# Minibinder substitutions against a Xanthobacter FkbM family methyltransferase

Target: MGAAVLADDGGRVINPSHHERGLVAAWLGNAVGTFVDVGAGDPIRGNQTYHLELNGWKGLLIEPSVELAKALETTRKSPVVPVACAGPGAPDTLQLWLLGWEARSHLFPGDQPSGMIRVAARTLDDILAEAGITSFDFLSVDVGGTEADVLSGFTASRFKPRLILVDDRVNFGRSRRLLRAHGYVPVRRTGHNAWFVPRRLARIALADRMTLAWHYGPARLTRRLMRRVMV

Starting binder: MTRNEKLIKIAEKLDRVIMEEIAEFEKELNEIQNGPYYAEVSDDEKQELKDEVKFDIKMLKKIRKAVAKIYKILMS

Predicted structure:
Amino acid sequence: MGAAVLADDGGRVINPSHHERGLVAAWLGNAVGTFVDVGAGDPIRGNQTYHLELNGWKGLLIEPSVELAKALETTRKSPVVPVACAGPGAPDTLQLWLLGWEARSHLFPGDQPSGMIRVAARTLDDILAEAGITSFDFLSVDVGGTEADVLSGFTASRFKPRLILVDDRVNFGRSRRLLRAHGYVPVRRTGHNAWFVPRRLARIALADRMTLAWHYGPARLTRRLMRRVMV
Amino acid sequence: MTRNEKLIKIAEKLDRVIMEEIAEFEKELNEIQNGPYYAEVSDDEKQELKDEVKFDIKMLKKIRKAVAKIYKILMS
Repeated sequence: MGAAVLADDGGRVINPSHHERGLVAAWLGNAVGTFVDVGAGDPIRGNQTYHLELNGWKGLLIEPSVELAKALETTRKSPVVPVACAGPGAPDTLQLWLLGWEARSHLFPGDQPSGMIRVAARTLDDILAEAGITSFDFLSVDVGGTEADVLSGFTASRFKPRLILVDDRVNFGRSRRLLRAHGYVPVRRTGHNAWFVPRRLARIALADRMTLAWHYGPARLTRRLMRRVMV
Repeated sequence: MTRNEKLIKIAEKLDRVIMEEIAEFEKELNEIQNGPYYAEVSDDEKQELKDEVKFDIKMLKKIRKAVAKIYKILMS
């Protein structure tokens, strides 16, 4: 377990990323399945799918950064696709900002990019088709700000993952609407991620209802504007 | 730069950002109505999605009016 649970000396805060991975595993249950990890990142540290792979899951790791893609190939057992995910109609290549080893289309306040790279771009639907994936269980989308674009190239109702985690810091209303159009509803939010499941599987605890109501509630536009103006 | 000059710059940036957000929402309205991603979505669900986006546009326009009032005070 890559738990961030600190030694108990009273009053400590559990690291949300470690707690989140535990909650995801509990939701997915004990059966081994297939994952798709868009923006896979560091092969181990803070990774959403490494622990699943250790437990027998297989999947697809999508990561446009050359250095991260090489690290994934060296460390992980699942295939690595070194491309950016984009929506339909996007150019065949995208320019991404480099922040250390990470590559992304969006800059948050305080980011200091060291350069730009040009990478191949494909829709998630096309990547899945070429990999021969016709259905799978868990989708993680964390590409540093352009998650809605990834989702606009993904036909969730065709592939039917049981759980989708989406980093929803940027354009989260569009991401929710794209997923709702294919029968997926939000059921929880942890850290920067919203959890979406098929409507038939939706069960929402009271605490999660309150978190979702706040995140998607009236202040959403103010939060979105403040993020952009404070740069 | 003075405090007032900073506030004026912020108000100008906020107005520009709001207009950009409205333009993006208007693009999304067209995607919902006409885009291939929504081709199999019922007309009723398309309307619900569009109504949500239209509400956000309406709220952004109200915020823009408030920003314009503040800007006018700062320029006086």

All structures and outcomes here are computed predictions, not measurements.

## Ala66 to Pro

Binder Ala66, in helix 2, has no stable contact with the target. Proline is predicted to be harmless, and the starting design remains the incumbent. Pro66 also makes no lasting contact, while binder Leu14 and Ile63 leave target Leu225, perhaps because proline distorts the helix.

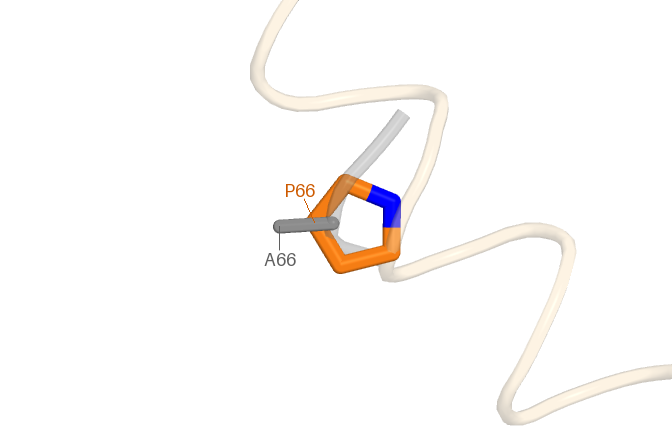
Ala66 to Pro, with the old side chain gray and the new one orange; target residues, blue in close-ups, are too distant to appear. Dashes in these pictures mark polar contacts in a single prediction; the text follows the consensus of the predictions, so the two can differ.

## Lys13 to Tyr

Binder Lys13, in helix 1, rests against target Val229 and hydrogen-bonds to the backbone of Val229 and Val231. With tyrosine, the design ranks far lower. It cannot be placed reliably on the target, possibly because a rigid ring cannot replace lysine's flexible, charged reach.

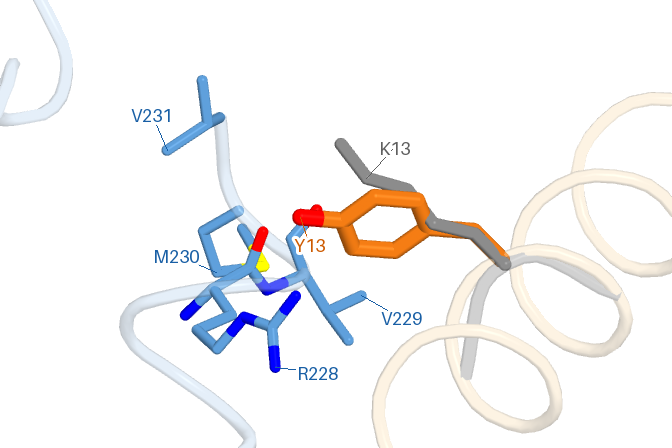
Lys13 to Tyr, overlaid on the incumbent's pose, beside target Arg228, Val229, Met230 and Val231.

## Glu28 to Phe

In helix 1, binder Glu28 lies against target Arg174 and forms a salt bridge with Arg177. The phenylalanine variant is much less likely to bind, by the model. No dependable pose emerges, which suggests these arginines need an acidic partner.

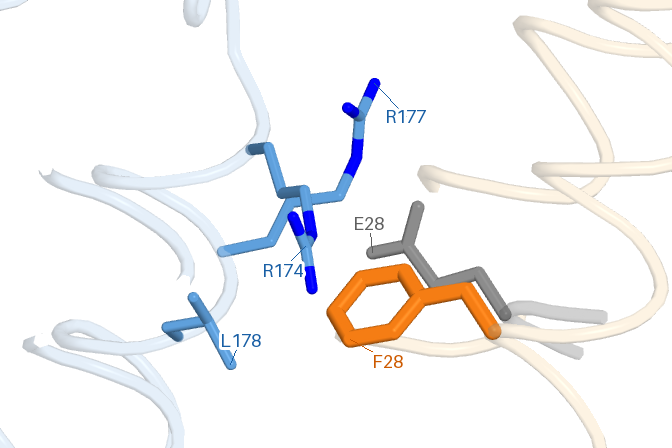
Glu28 to Phe, near target Arg174, Arg177 and Leu178.

## Leu14 to Ile

Binder Leu14, in helix 1, touches target Leu225 and Val229. Isoleucine leaves the score essentially level, so the incumbent stays. Ile14 keeps only Val229, while binder Phe25 gains target Arg224; either hydrophobic shape seems adequate here.

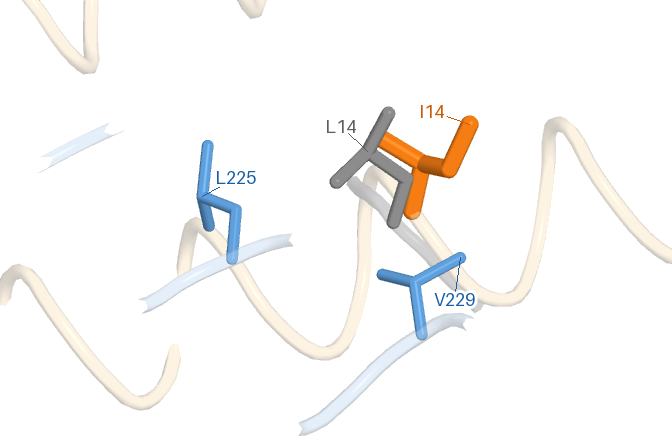
Leu14 to Ile, beside target Leu225 and Val229.

## Lys13 to Tyr and Leu49 to Glu

Binder Lys13 holds the target's C-terminal end, and Leu49, in helix 2, sits against target Arg177, Arg180 and Ala181. Together the substitutions are predicted to be very harmful. The pose is uncertain, as with Tyr13 alone, so the effect of Glu49 is unknown.

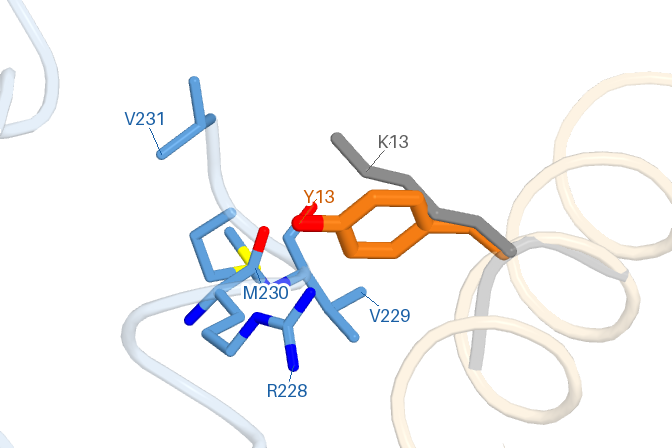
Lys13 to Tyr, superimposed on the incumbent's pose, near target Arg228 through Val231.

## Glu31 to Met and Asp56 to Ile

Binder Glu31, in helix 1, pairs with target Arg174; Asp56, in helix 2, pairs with Arg220 and touches Leu221. The modelled interaction gets much weaker. Met31 finds no steady partner, Ile56 meets target Phe172, and neighbouring contacts rearrange. The lost salt bridges are a plausible cause, though neither substitution is tested alone.

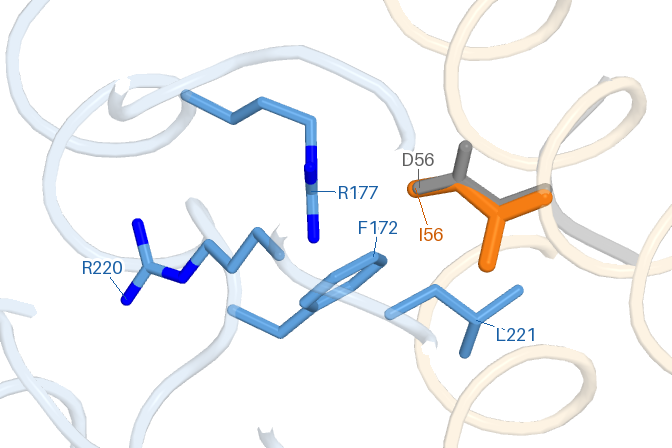
Asp56 to Ile, among target Phe172, Arg177, Arg220 and Leu221.

## Lys13 to Met

This round replaces binder Lys13, the partner of target Val229 and Val231, with methionine. The result is far inferior by the score and has no trustworthy pose. Methionine is similarly long and flexible, so the missing amine probably matters.

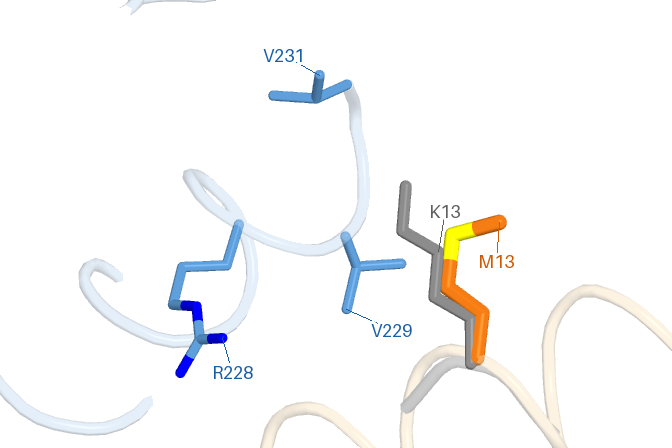
Lys13 to Met, overlaid on the incumbent's pose, with target Arg228, Val229 and Val231.

## Glu45 to Tyr and Glu48 to Ala

Both binder glutamates, in helix 2, form salt bridges with target Arg180. The variant ranks about level with the incumbent and is not kept. Tyr45 lies against target Arg180 and Ala181 and hydrogen-bonds to the Arg180 backbone, while Ala48 loses contact. Binder Glu52 switches from target Arg176 to Arg180, which may compensate.

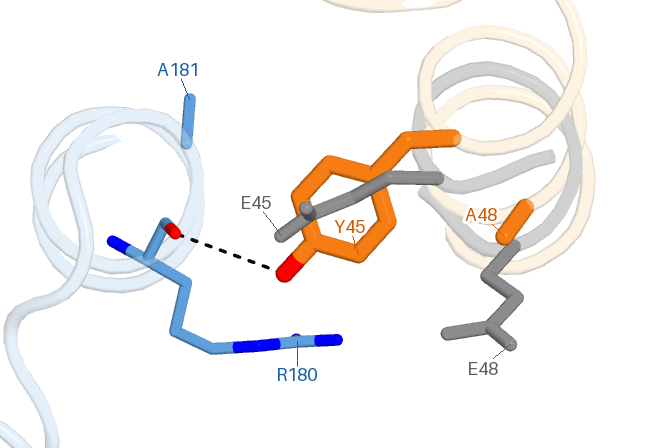
Glu45 to Tyr and Glu48 to Ala, beside target Arg180 and Ala181.

## Lys13 to Ile and Leu60 to Met

Binder Lys13 contacts target Val229 and Val231, while Leu60, in helix 2, touches Leu225. By the model, this variant is far less likely to bind. Its placement is unresolved, as after earlier Lys13 replacements, so Met60 cannot be judged separately.

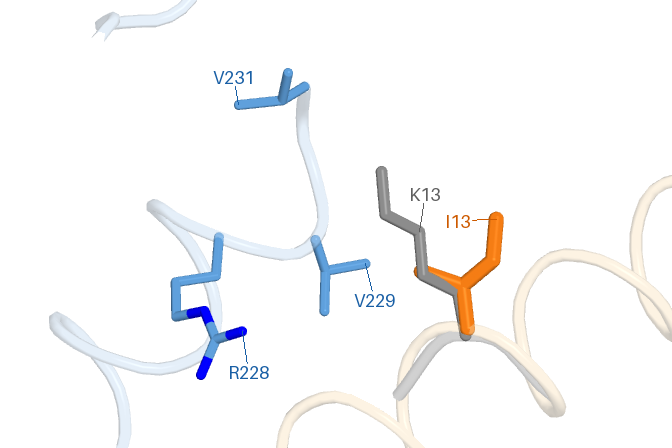
Lys13 to Ile, laid over the incumbent's pose, near target Arg228, Val229 and Val231.

## Leu60 to Arg

Binder Leu60 makes a hydrophobic contact with target Leu225. Arginine is predicted to be harmful. Arg60 only grazes target Phe172, which binder Glu21 and Phe25 now also reach, and binder Lys13 loses its contacts. A positive charge probably fits poorly on a greasy patch flanked by arginines.

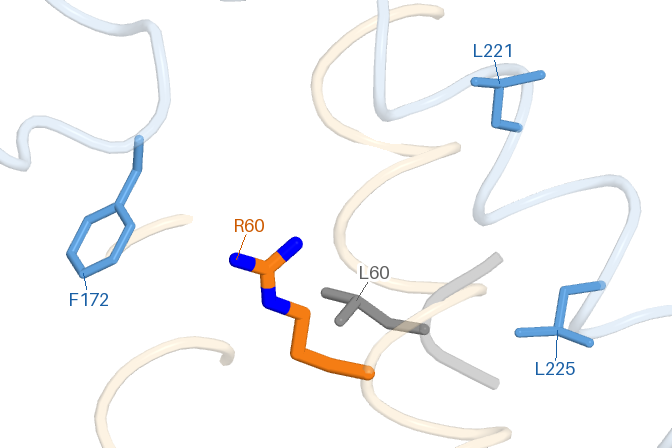
Leu60 to Arg, with target Phe172, Leu221 and Leu225.

## Lys13 to Gln and Glu52 to Lys

Binder Lys13 bonds to the target's terminal backbone; Glu52, in helix 2, pairs with target Arg176 and Arg177. The design ranks lower. Gln13 hydrogen-bonds to the backbone of target Met230, Lys52 sits near the like-charged Arg180, and binder Val17 loses target Val229. Repulsion may contribute, but either substitution could be responsible.

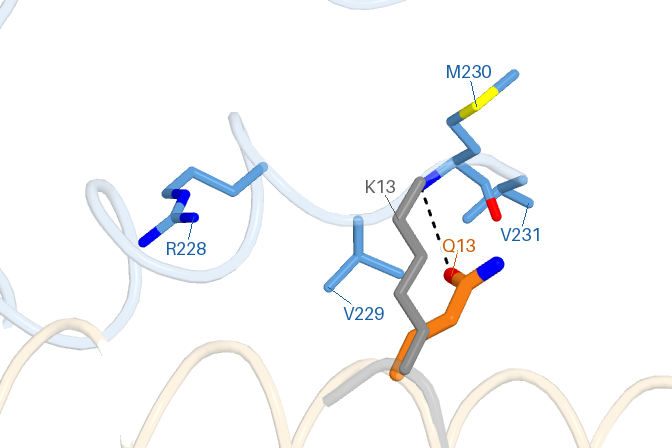
Lys13 to Gln, beside target Arg228, Val229, Met230 and Val231.

## Glu45 to Met

Binder Glu45 shares target Arg180 with Glu48 through salt bridges. With methionine, the modelled interaction gets stronger, and this design becomes the incumbent. Met45 lies along Arg180, binder Glu52 gains a salt bridge to it, and the backbone of binder Tyr37 loses its hydrogen bond to target His182. With other acids nearby, the charge at 45 was probably redundant.

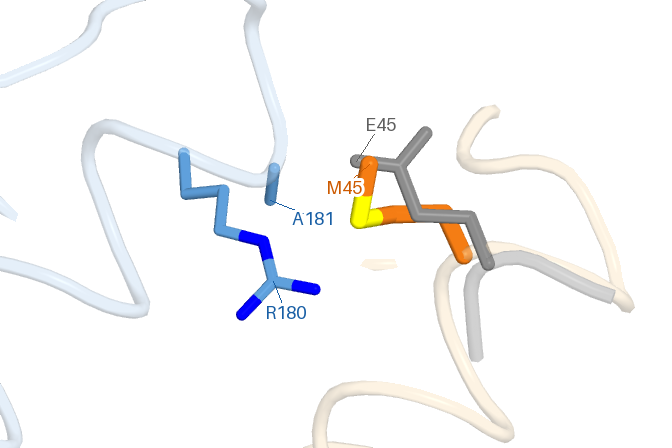
Glu45 to Met, next to target Arg180 and Ala181.

## Glu28 to Asp

Binder Glu28 touches target Arg174 and pairs with Arg177. Aspartate is inferior by the score to the Met45 incumbent. Asp28 keeps the salt bridge but misses Arg174, and binder Glu52 no longer nestles against Arg177. Length therefore seems to matter alongside charge.

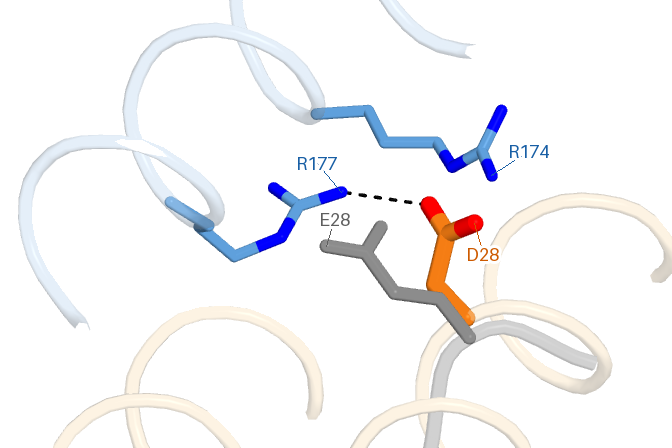
Glu28 to Asp, with target Arg174 and Arg177.

## Tyr37 to His and Met59 to Gln

Binder Tyr37, in the loop between helices 1 and 2, touches target Ser152, Leu178 and His182 and hydrogen-bonds to the Leu178 backbone. Met59, in helix 2, touches target Leu221. The pair is predicted to be helpful and joins Met45 in the incumbent.

His37 keeps those contacts, adds hydrogen bonds to the backbone of target Leu151 and Ser152, and restores the bond from its own backbone to His182. Gln59 still meets Leu221, and binder Pro36 reaches target Pro88. The compact polar ring may suit this backbone-lined site, though neither substitution is isolated.

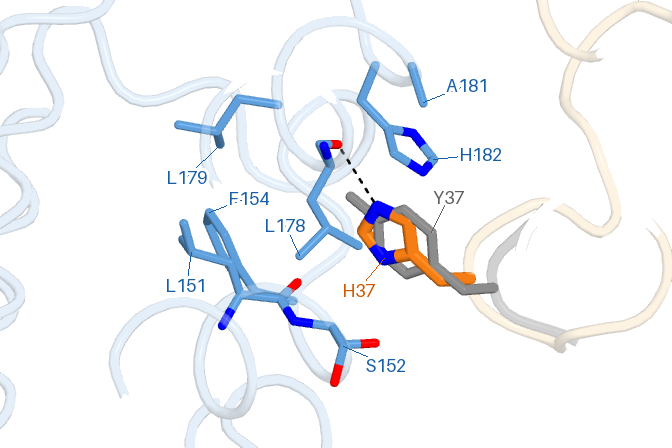
Tyr37 to His, surrounded by target residues including Leu151, Ser152, Leu178 and His182.

## Phe25 to Trp

In helix 1, binder Phe25 rests on target Leu221. Tryptophan ranks far lower than the incumbent. Trp25 merely brushes target Arg177 and Leu221, and binder Leu14 and Pro36 lose target Leu225 and Pro88 respectively. The larger ring probably unseats the binder.

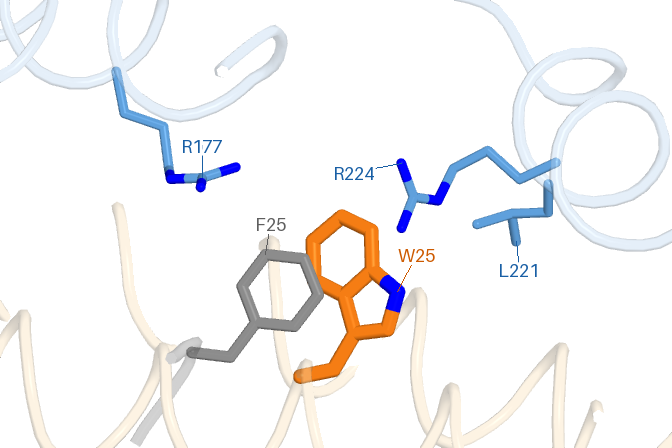
Phe25 to Trp, near target Arg177, Leu221 and Arg224.

## Ile63 to Val

Binder Ile63, in helix 2, touches target Leu225. Valine is predicted to be harmless but is not carried forward. The shorter side chain loses steady contact, suggesting that this position is peripheral.

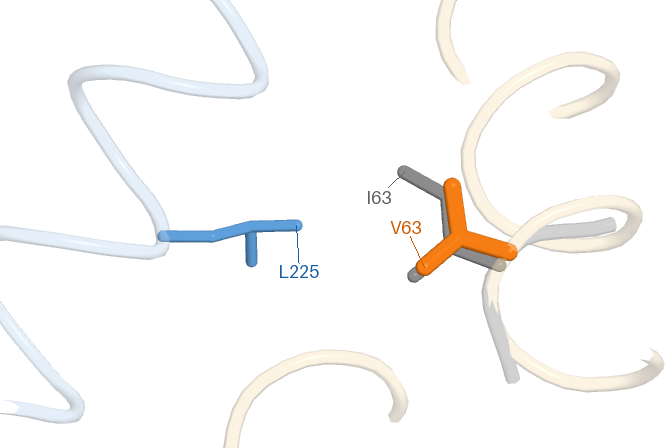
Ile63 to Val, with target Leu225.

## Val17 to Ile and Met45 to Lys

Binder Val17, in helix 1, lies against target Arg228 and Val229, and Met45 against Arg180. The modelled interaction is about as strong as before, and the incumbent stands. Ile17 keeps valine's partners, while Lys45 sits near the like-charged target Arg199. The contacts do not explain why this costs nothing overall.

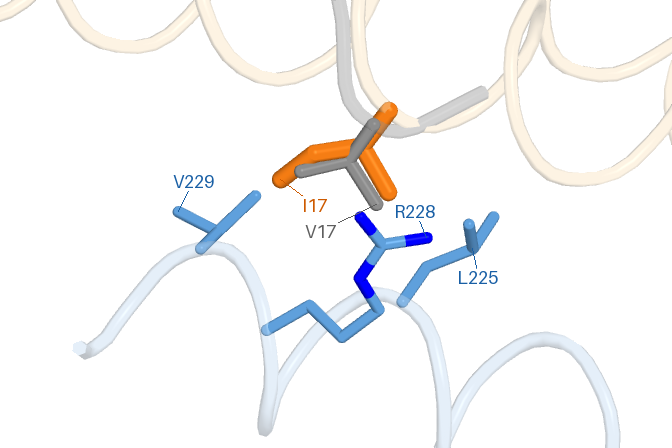
Val17 to Ile, beside target Leu225, Arg228 and Val229.

## Tyr38 to Gln

The binder's loop residue Tyr38 covers target Leu178 and Ala181. Glutamine makes the design much less likely to bind, by the model. Gln38 hardly reaches either, and binder His37 shifts from target Leu178 and His182 toward Asp125 and Gly153. The aromatic ring probably anchors the loop.

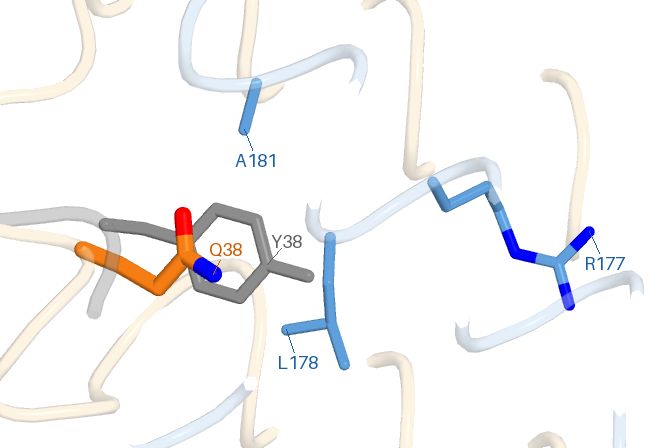
Tyr38 to Gln, near target Arg177, Leu178 and Ala181.

## Final design

The best design carries Tyr37 to His, Glu45 to Met and Met59 to Gln. It ranks far higher than the start, with a confidently predicted interface.

Final binder: MTRNEKLIKIAEKLDRVIMEEIAEFEKELNEIQNGPHYAEVSDDMKQELKDEVKFDIKQLKKIRKAVAKIYKILMS

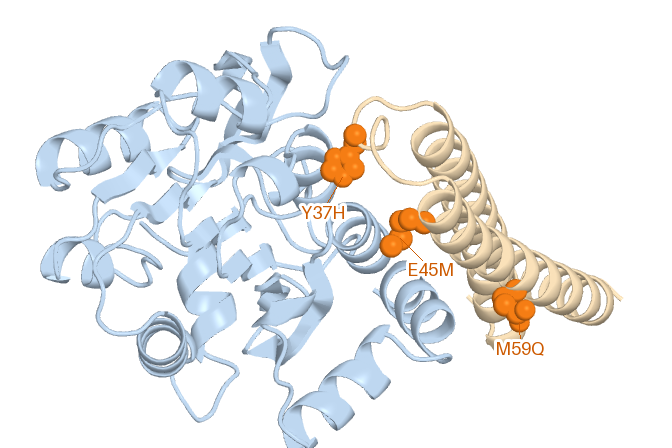
The final complex, with the target pale blue, the binder pale orange and the substituted side chains as orange spheres.

## What this target wants

The predictions favor acids facing the target's arginines: binder Glu20 and Glu21 at Arg228, Glu28 and Glu52 at Arg177, Glu31 at Arg174 and Asp56 at Arg220. Of these, only Glu28 is tested alone, and both its charge and length appear important. Near target Arg180, the acid at binder position 45 is dispensable, and methionine ranks higher.

On the hydrophobic strip of target Leu221, Leu225 and Val229, they favor binder Phe25 and Leu60, with some latitude at positions 14 and 63. Binder Lys13 is worth keeping, although the final model shows only its contact with Val229. In the binder's loop, they favor an aromatic Tyr38 over target Leu178 and Ala181, and His37, tested only with Gln59, against the target's backbone.

The changes to avoid are uncharged residues at binder position 13, extra bulk at 25, a shorter or nonpolar side chain at 28, a smaller polar one at 38 and a positive charge at 60.